Q: A phenylalanine stands out from a helix at this site, among methionines, tyrosines and charged side chains. The target is a HEPN domain-containing protein from Ignavibacteriales, possibly just one domain of it, and the binder is a 73-residue minibinder.

Target sequence: MRDGMAKDQKEWFLQSEYDYESAQAMFQAGKYIYSVFMCHLSIEKYLKGIYRINQNVEPPRVHSLVFLVEVNKISVPEKFKNFLLEIDDAAVSTRYPDSLILLANEFEISVAHEIMLKTKEFMEWLKNEYQK

Starting binder: SLLRKVLKMTKEEAREFIEKEFKPRAEYLAEKYGLNENGDYAIGKMEDGEDDEDEEDLELVIAYAVASAIISQ

Predicted structure:
């Protein structure tokens, strides 16, 4: 047993799954800011799991999905590029809001729902590309 | 992990978790991190904390949100 080993790729992927399940639960409860935050965190952890496979070392301590895609050398289909920029921007806003009231108004049910659908679609694409 | 456990709770277990595990810290968490009008915590402030307490607070708040969702179903 390897004491002191950082989180392996299976643990990253497992936590990613729990984060997305949490996003679904939060959405159903009307907690849309938390739902969006958990969507971003789910993708972040999955990309860190891919990094763990590719590099066999601890992933960078960053939140940017665009950066994590780039360091993993992932060729993202055009249909997800805008989504990644948007959710990265939302992740900054949901983590460091200038105003929680204004942020809550910004993330209405339709916006959060679209983010959840795109997150699921992107995660399925990642799994098909990197779990063969 | 706490999140893994909470995701599998019944409504009754989720209510007990909130009463016994979350409520004793709720006022402290609200003062330290902030709440909005909808009762949402500013998770980013917890995640940026560098010590073990901030990570535990984050996990607890996420677990609370999930437990609340279970109860509301």

How is a change to the binder judged?

A: Nothing is measured in a lab: both the structures and the effects are computed. Each variant is built on the best design so far, the incumbent, and compared with it.

Q: What does Y to M at position 41, in a binder loop, do?

A: It makes binding less likely, by the model. Y41 only grazes the target's Y34, yet with methionine the binder has no reliable predicted placement. So faint a contact hardly explains the loss, though the ring may help shape the loop.

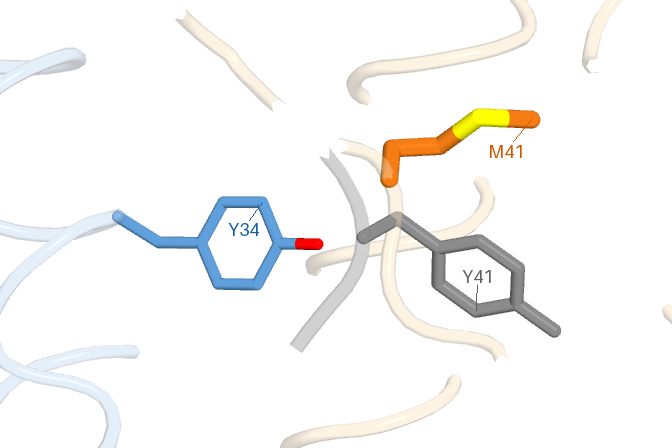
Y to M at position 41, with the old side chain in gray, the new one in orange and the target's Y34 in blue. Here and below, any dashes link polar atoms that lie close in one sampled model; the discussion ignores those that don't recur across predictions.

Q: And Q to N at position 73, the binder's C-terminal residue?

A: The predicted chance of binding is about the same. Q73 hydrogen bonds to the target's Q28. The shorter asparagine rests against Q28 and A29 and bonds to the backbone of A29, apparently an even trade. The starting design stays the incumbent.

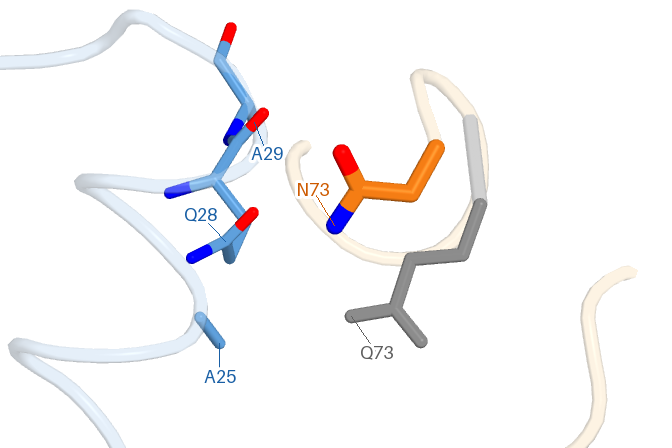
Q to N at position 73, beside the target's A25, Q28 and A29.

Q: How about V to S at position 66, in the binder's fourth helix?

A: That variant is less likely to bind, by the model. V66 sits against the target's S22, while the serine version cannot be placed with confidence. Serine is smaller and polar, so it probably fills that space poorly.

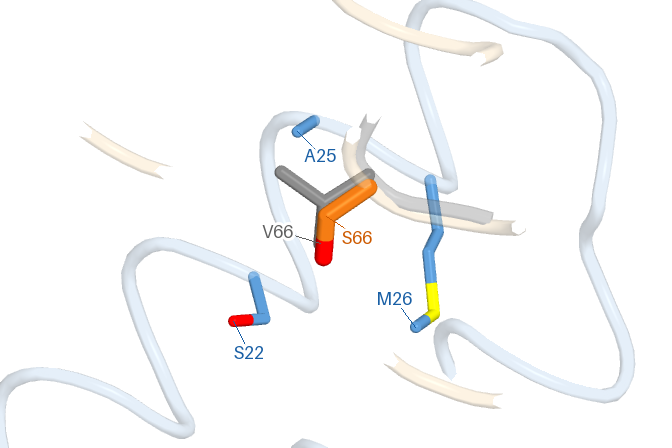
V to S at position 66, laid onto the earlier design's pose, with the target's S22, A25 and M26.

Q: On the same helix, what comes of I to T at position 62?

A: The model rates binding as less likely. I62 lies against the target's M38, and with threonine the predicted arrangement is uncertain. Threonine keeps the branched shape but is shorter and carries a hydroxyl, plausibly a poor partner for a greasy methionine.

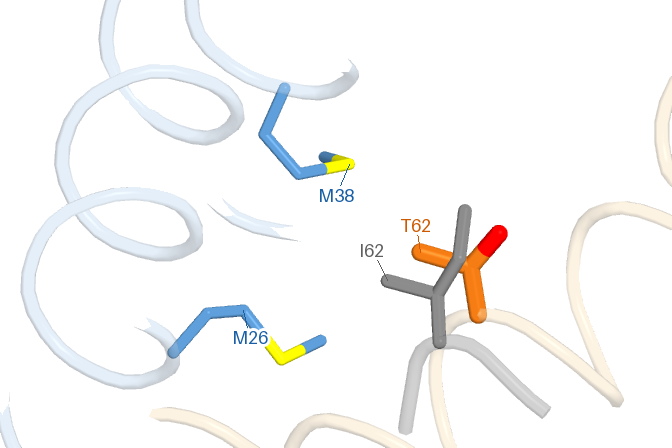
I to T at position 62, near the target's M26 and M38.

Q: Back in the loop, what about Y to F at position 41?

A: Binding is about as likely as before, by the model, so the change is not kept. Where Y41 brushes the target's Y34, F41 hydrogen bonds to it through its backbone. Taken with the methionine result, this suggests that the aromatic ring matters and its hydroxyl is dispensable.

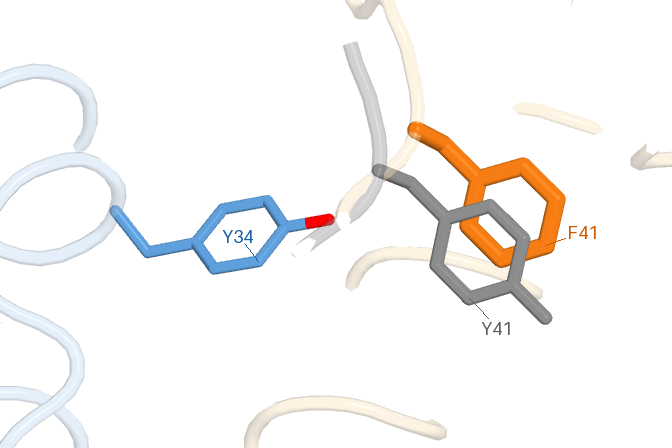
Y to F at position 41, next to the target's Y34.

Q: What happens with I to A at position 62?

A: Predicted binding becomes less likely. The isoleucine's contact with the target's M38 gives way to a complex with no dependable geometry. Alanine is nonpolar and suits a helix, so lost bulk is the likeliest fault it shares with threonine.

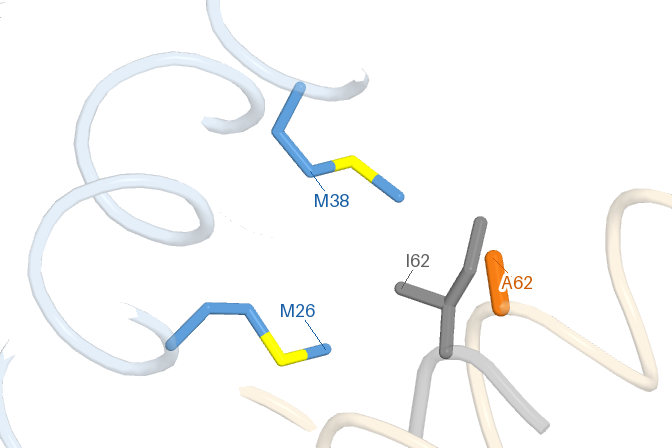
I to A at position 62, with the target's M26 and M38.

Q: In the first helix, how does R to F at position 4 fare?

A: It leaves the modelled likelihood of binding about level. R4 forms a salt bridge with the target's E11 and leans on Y18. Phenylalanine cannot form that bridge, but its variant is too uncertainly placed for contacts to explain the tie. Arginine stays.

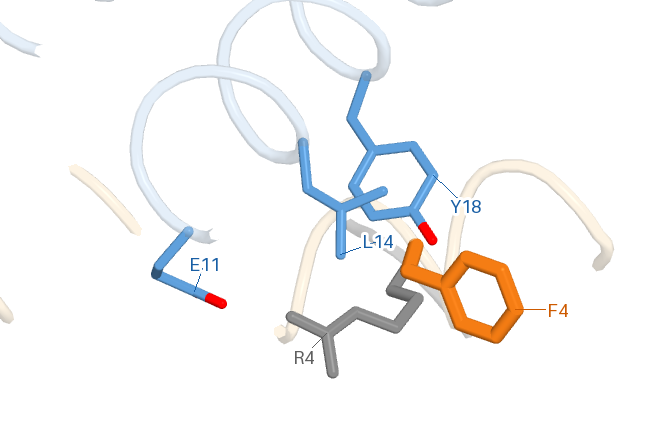
R to F at position 4, with the target's E11, L14 and Y18.

Q: And Q to Y at position 73?

A: This one is less likely to bind, according to the model. Glutamine offers a hydrogen bond to the target's Q28, whereas the tyrosine variant finds no convincing position. Since asparagine is tolerated, a modest amide may suit this end better than a large ring.

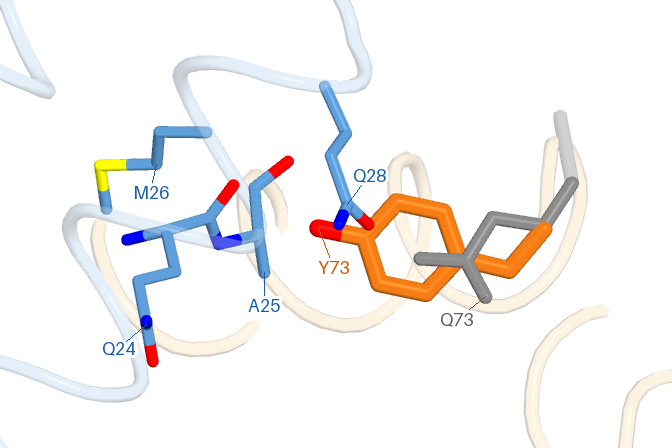
Q to Y at position 73, laid onto the earlier design's pose, with the target's Q24, A25, M26 and Q28.

Q: What does A to L at position 65, in the fourth helix, do?

A: It makes the design far more likely to bind, by the model, and this variant becomes the incumbent. A65 touches the target's M26, while leucine reaches both M26 and Y34, probably filling hydrophobic space that alanine leaves empty. Elsewhere, the binder's N36 leaves the target's L100 for P97 and I101, bonding to the P97 backbone, and the binder's D48 loses its hydrogen bond to the target's Y96.

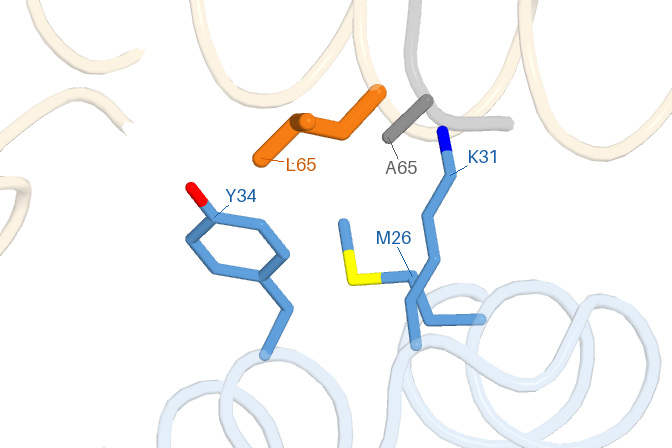
A to L at position 65, with the target's M26, K31 and Y34.

Q: In the third helix, what about E to T at position 47?

A: The model finds it about equally likely to bind. In the incumbent, E47 lies against the target's F37 and H63 and hydrogen bonds to H63, but sits near the like charge of E44. Threonine removes that charge, keeps F37 and the backbone bond to H63, and turns its side chain to the target's R95. Other contacts shift too, and gains and losses may cancel. The change is not kept.

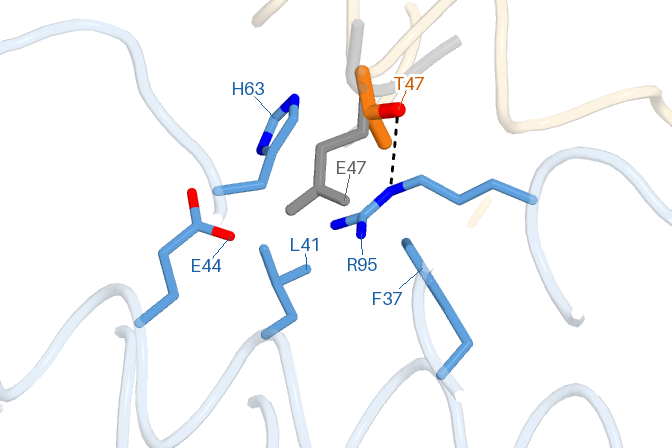
E to T at position 47, among the target's F37, E44, H63 and R95.

Q: What if R to K at position 4 comes together with E to W at position 47?

A: The pair is more likely to bind, by the model, and both changes pass into the incumbent. K4 rests on the target's Y18, just as R4 does by this stage. W47 keeps the glutamate's contacts with the target's F37 and H63, hydrogen bonds included, and also reaches H40, A91 and R95. The binder's Q73 picks up contact with the target's Q28 as well. A broad, uncharged ring near the target's E44 is an appealing explanation, but neither change appears alone, so the credit cannot be divided.

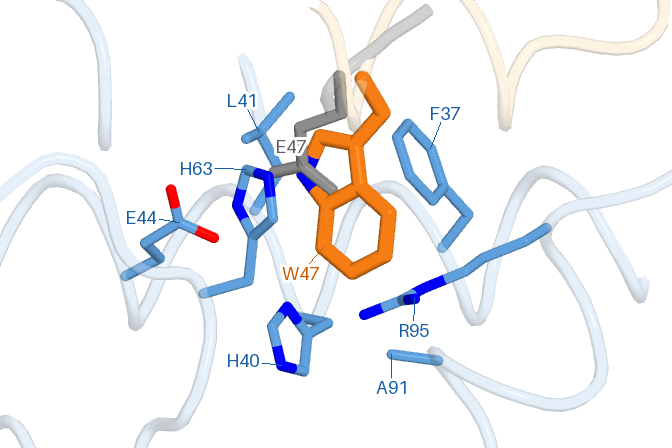
E to W at position 47, among the target's F37, H40, E44, H63, A91 and R95.

Q: How does L to Y at position 65 turn out?

A: By the model, binding is less likely. Tyrosine meets the same target residues as leucine, M26 and Y34, while the binder's Q73 loses hold of the target's Q28. With alanine apparently too small, tyrosine may be too large or polar, leaving leucine the best fit of those tried.

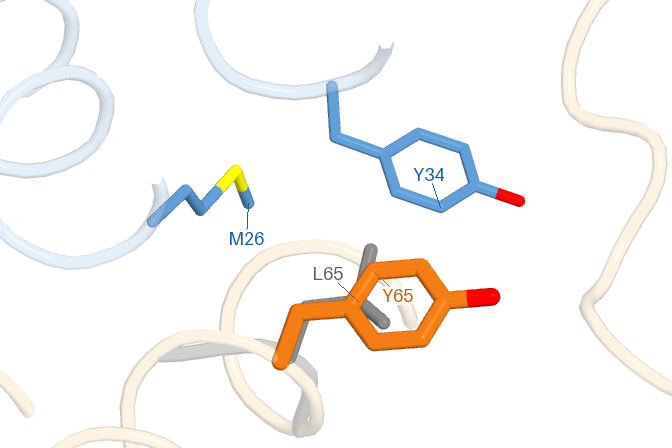
L to Y at position 65, beside the target's M26 and Y34.

Q: At the binder's N-terminus, what about S to N at position 1?

A: The predicted likelihood of binding hardly moves. Either side chain lies against the target's Y18, and the binder's Q73 gives up a bond to the target's Q28 backbone at no evident cost. Serine stays.

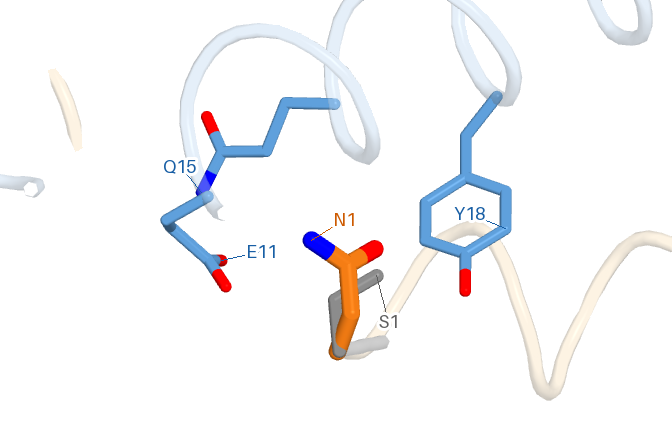
S to N at position 1, with the target's E11, Q15 and Y18.

Q: And I to L at position 62?

A: It is about as likely to bind as the incumbent, by the model, so isoleucine remains. Leucine keeps the contact with the target's M38 and adds F37, while the binder's Q73 parts from the target's Q28. Set beside threonine and alanine, this suggests a need for hydrophobic bulk, with some freedom of shape.

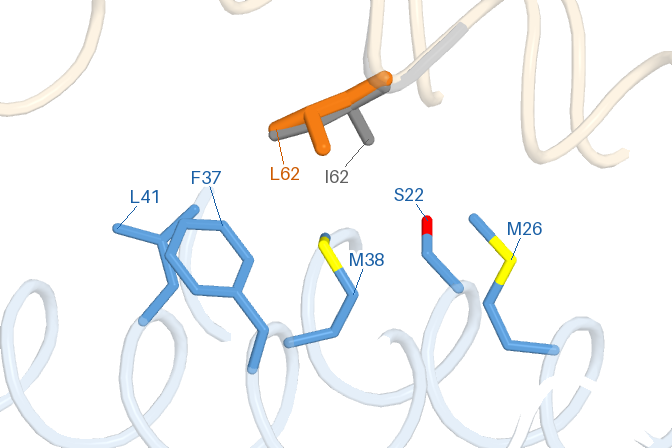
I to L at position 62, with the target's M26, F37, M38 and L41.

Q: What follows from K to I at position 4?

A: The design becomes less likely to bind in the prediction. Both residues touch the target's Y18, and the binder's W47 even gains a hydrogen bond to the target's E44, so contacts do not explain it. Unlike arginine, lysine and phenylalanine, isoleucine branches close to the backbone, which might sit awkwardly in this helix.

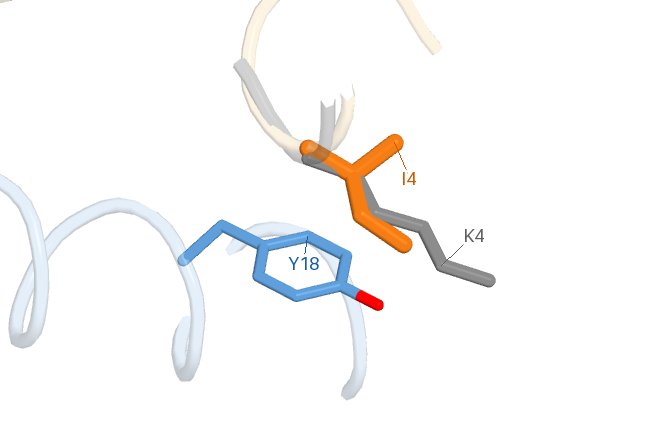
K to I at position 4, beside the target's Y18.

Q: In the fourth helix, how about E to I at position 55?

A: The model makes that variant less likely to bind. E55 forms a salt bridge with the target's K7, whereas isoleucine merely skims the target's R61. The probable cost is trading a charge pair for a greasy side chain with little to rest on.

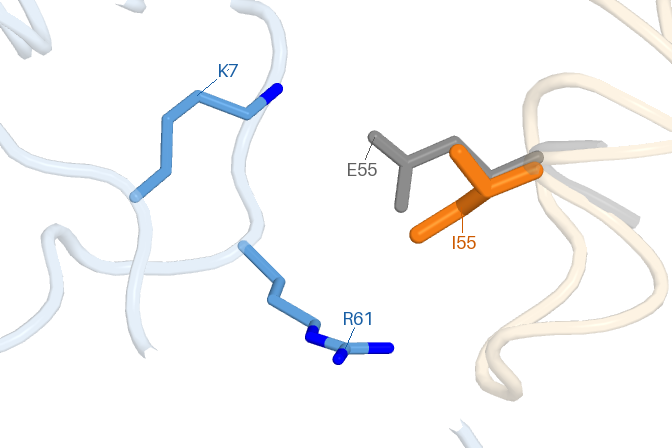
E to I at position 55, with the target's K7 and R61.

Q: What does L to Q at position 35, in a binder loop, do?

A: Binding is more likely, by the model, and the variant takes over as incumbent. L35 has no lasting contact with the target, and Q35 only brushes its P97. Next door, however, the binder's N36 regains its contacts with the target's P97 and I101, including the bond to the P97 backbone. Meanwhile the binder's W47 and Q73 let go of the target's R95 and Q28, respectively. The benefit may be indirect, with glutamine letting the loop settle against the target.

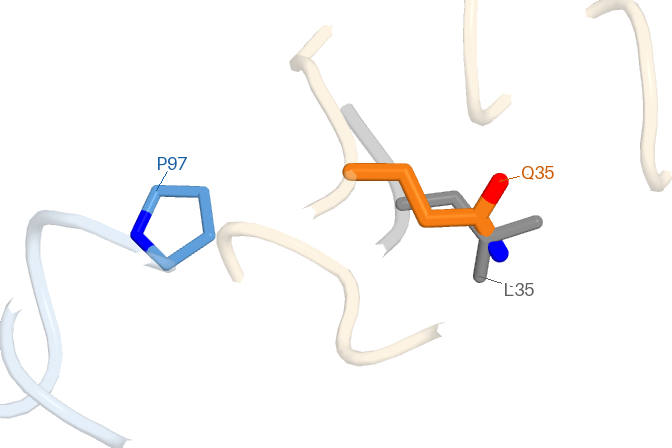
L to Q at position 35, near the target's P97.

Q: And K to E at position 5, in the first helix?

A: Predicted binding is about as likely either way. Neither residue keeps in touch with the target, which may be why reversing the charge matters little. The binder's E50 gains a backbone hydrogen bond to the target's R61, but the incumbent stands.

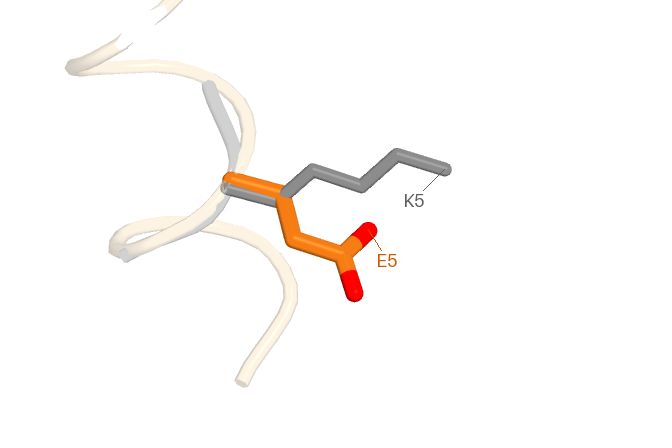
K to E at position 5, with no target residue close enough to be drawn.

Q: What about E to K at position 27 with L to I at position 29, both in the second helix?

A: Together they leave the design no more or less likely to bind, by the model. Neither position steadily meets the target before or after. The binder's I62 adds a contact with the target's F37 without clear benefit, and neither change is kept.

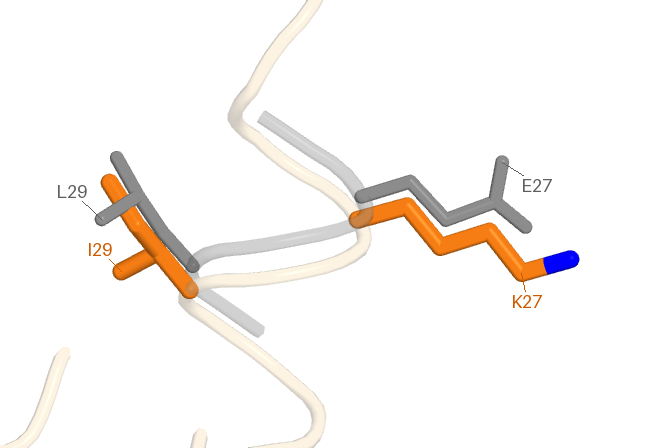
E to K at position 27 and L to I at position 29, with no target residue near enough to show.

Q: Which design comes out best overall?

A: The one carrying A to L at position 65, R to K at position 4, E to W at position 47 and L to Q at position 35. By the model, it is far more likely to bind than the start, and its interface is confidently predicted.

Final binder: SLLKKVLKMTKEEAREFIEKEFKPRAEYLAEKYGQNENGDYAIGKMWDGEDDEDEEDLELVIAYLVASAIISQ

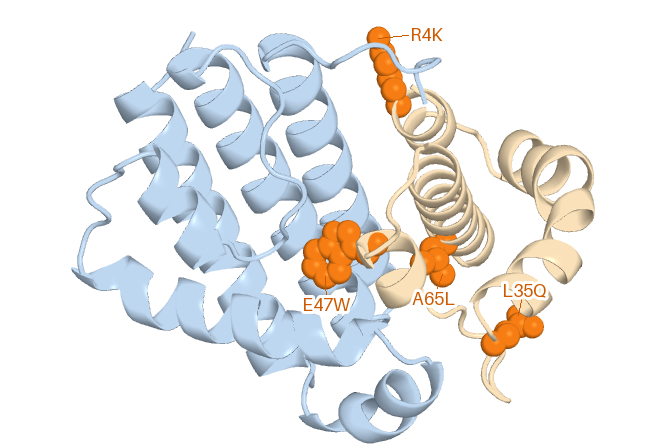
The whole final complex, with the target in pale blue, the binder in pale orange and the side chains that differ from the start as orange spheres.

Q: So what does this target want from a binder?

A: The predictions favor hydrophobic side chains of the right size over the target's M26, Y34, F37 and M38. On the binder, that means leucine at 65, the clearest single gain, and isoleucine or leucine at 62, with V66 alongside on the target's S22. They also favor tryptophan at 47, spread across the target's F37, H40 and H63 and bonded to E44 and H63, though its gain comes paired with lysine at 4, on the target's Y18.

Around that core, the predictions favor polar partners: the binder's E55 opposite the target's K7, and glutamine at 35 beside the binder's N36, which meets the target's P97. An aromatic ring seems to suit binder position 41, and an amide position 73.

They disfavor small side chains at 62, serine at 66, tyrosine at 65 or 73, methionine at 41, and isoleucine at 4 or 55. The changes tried at 5, 27 and 29, away from the target, make little predicted difference.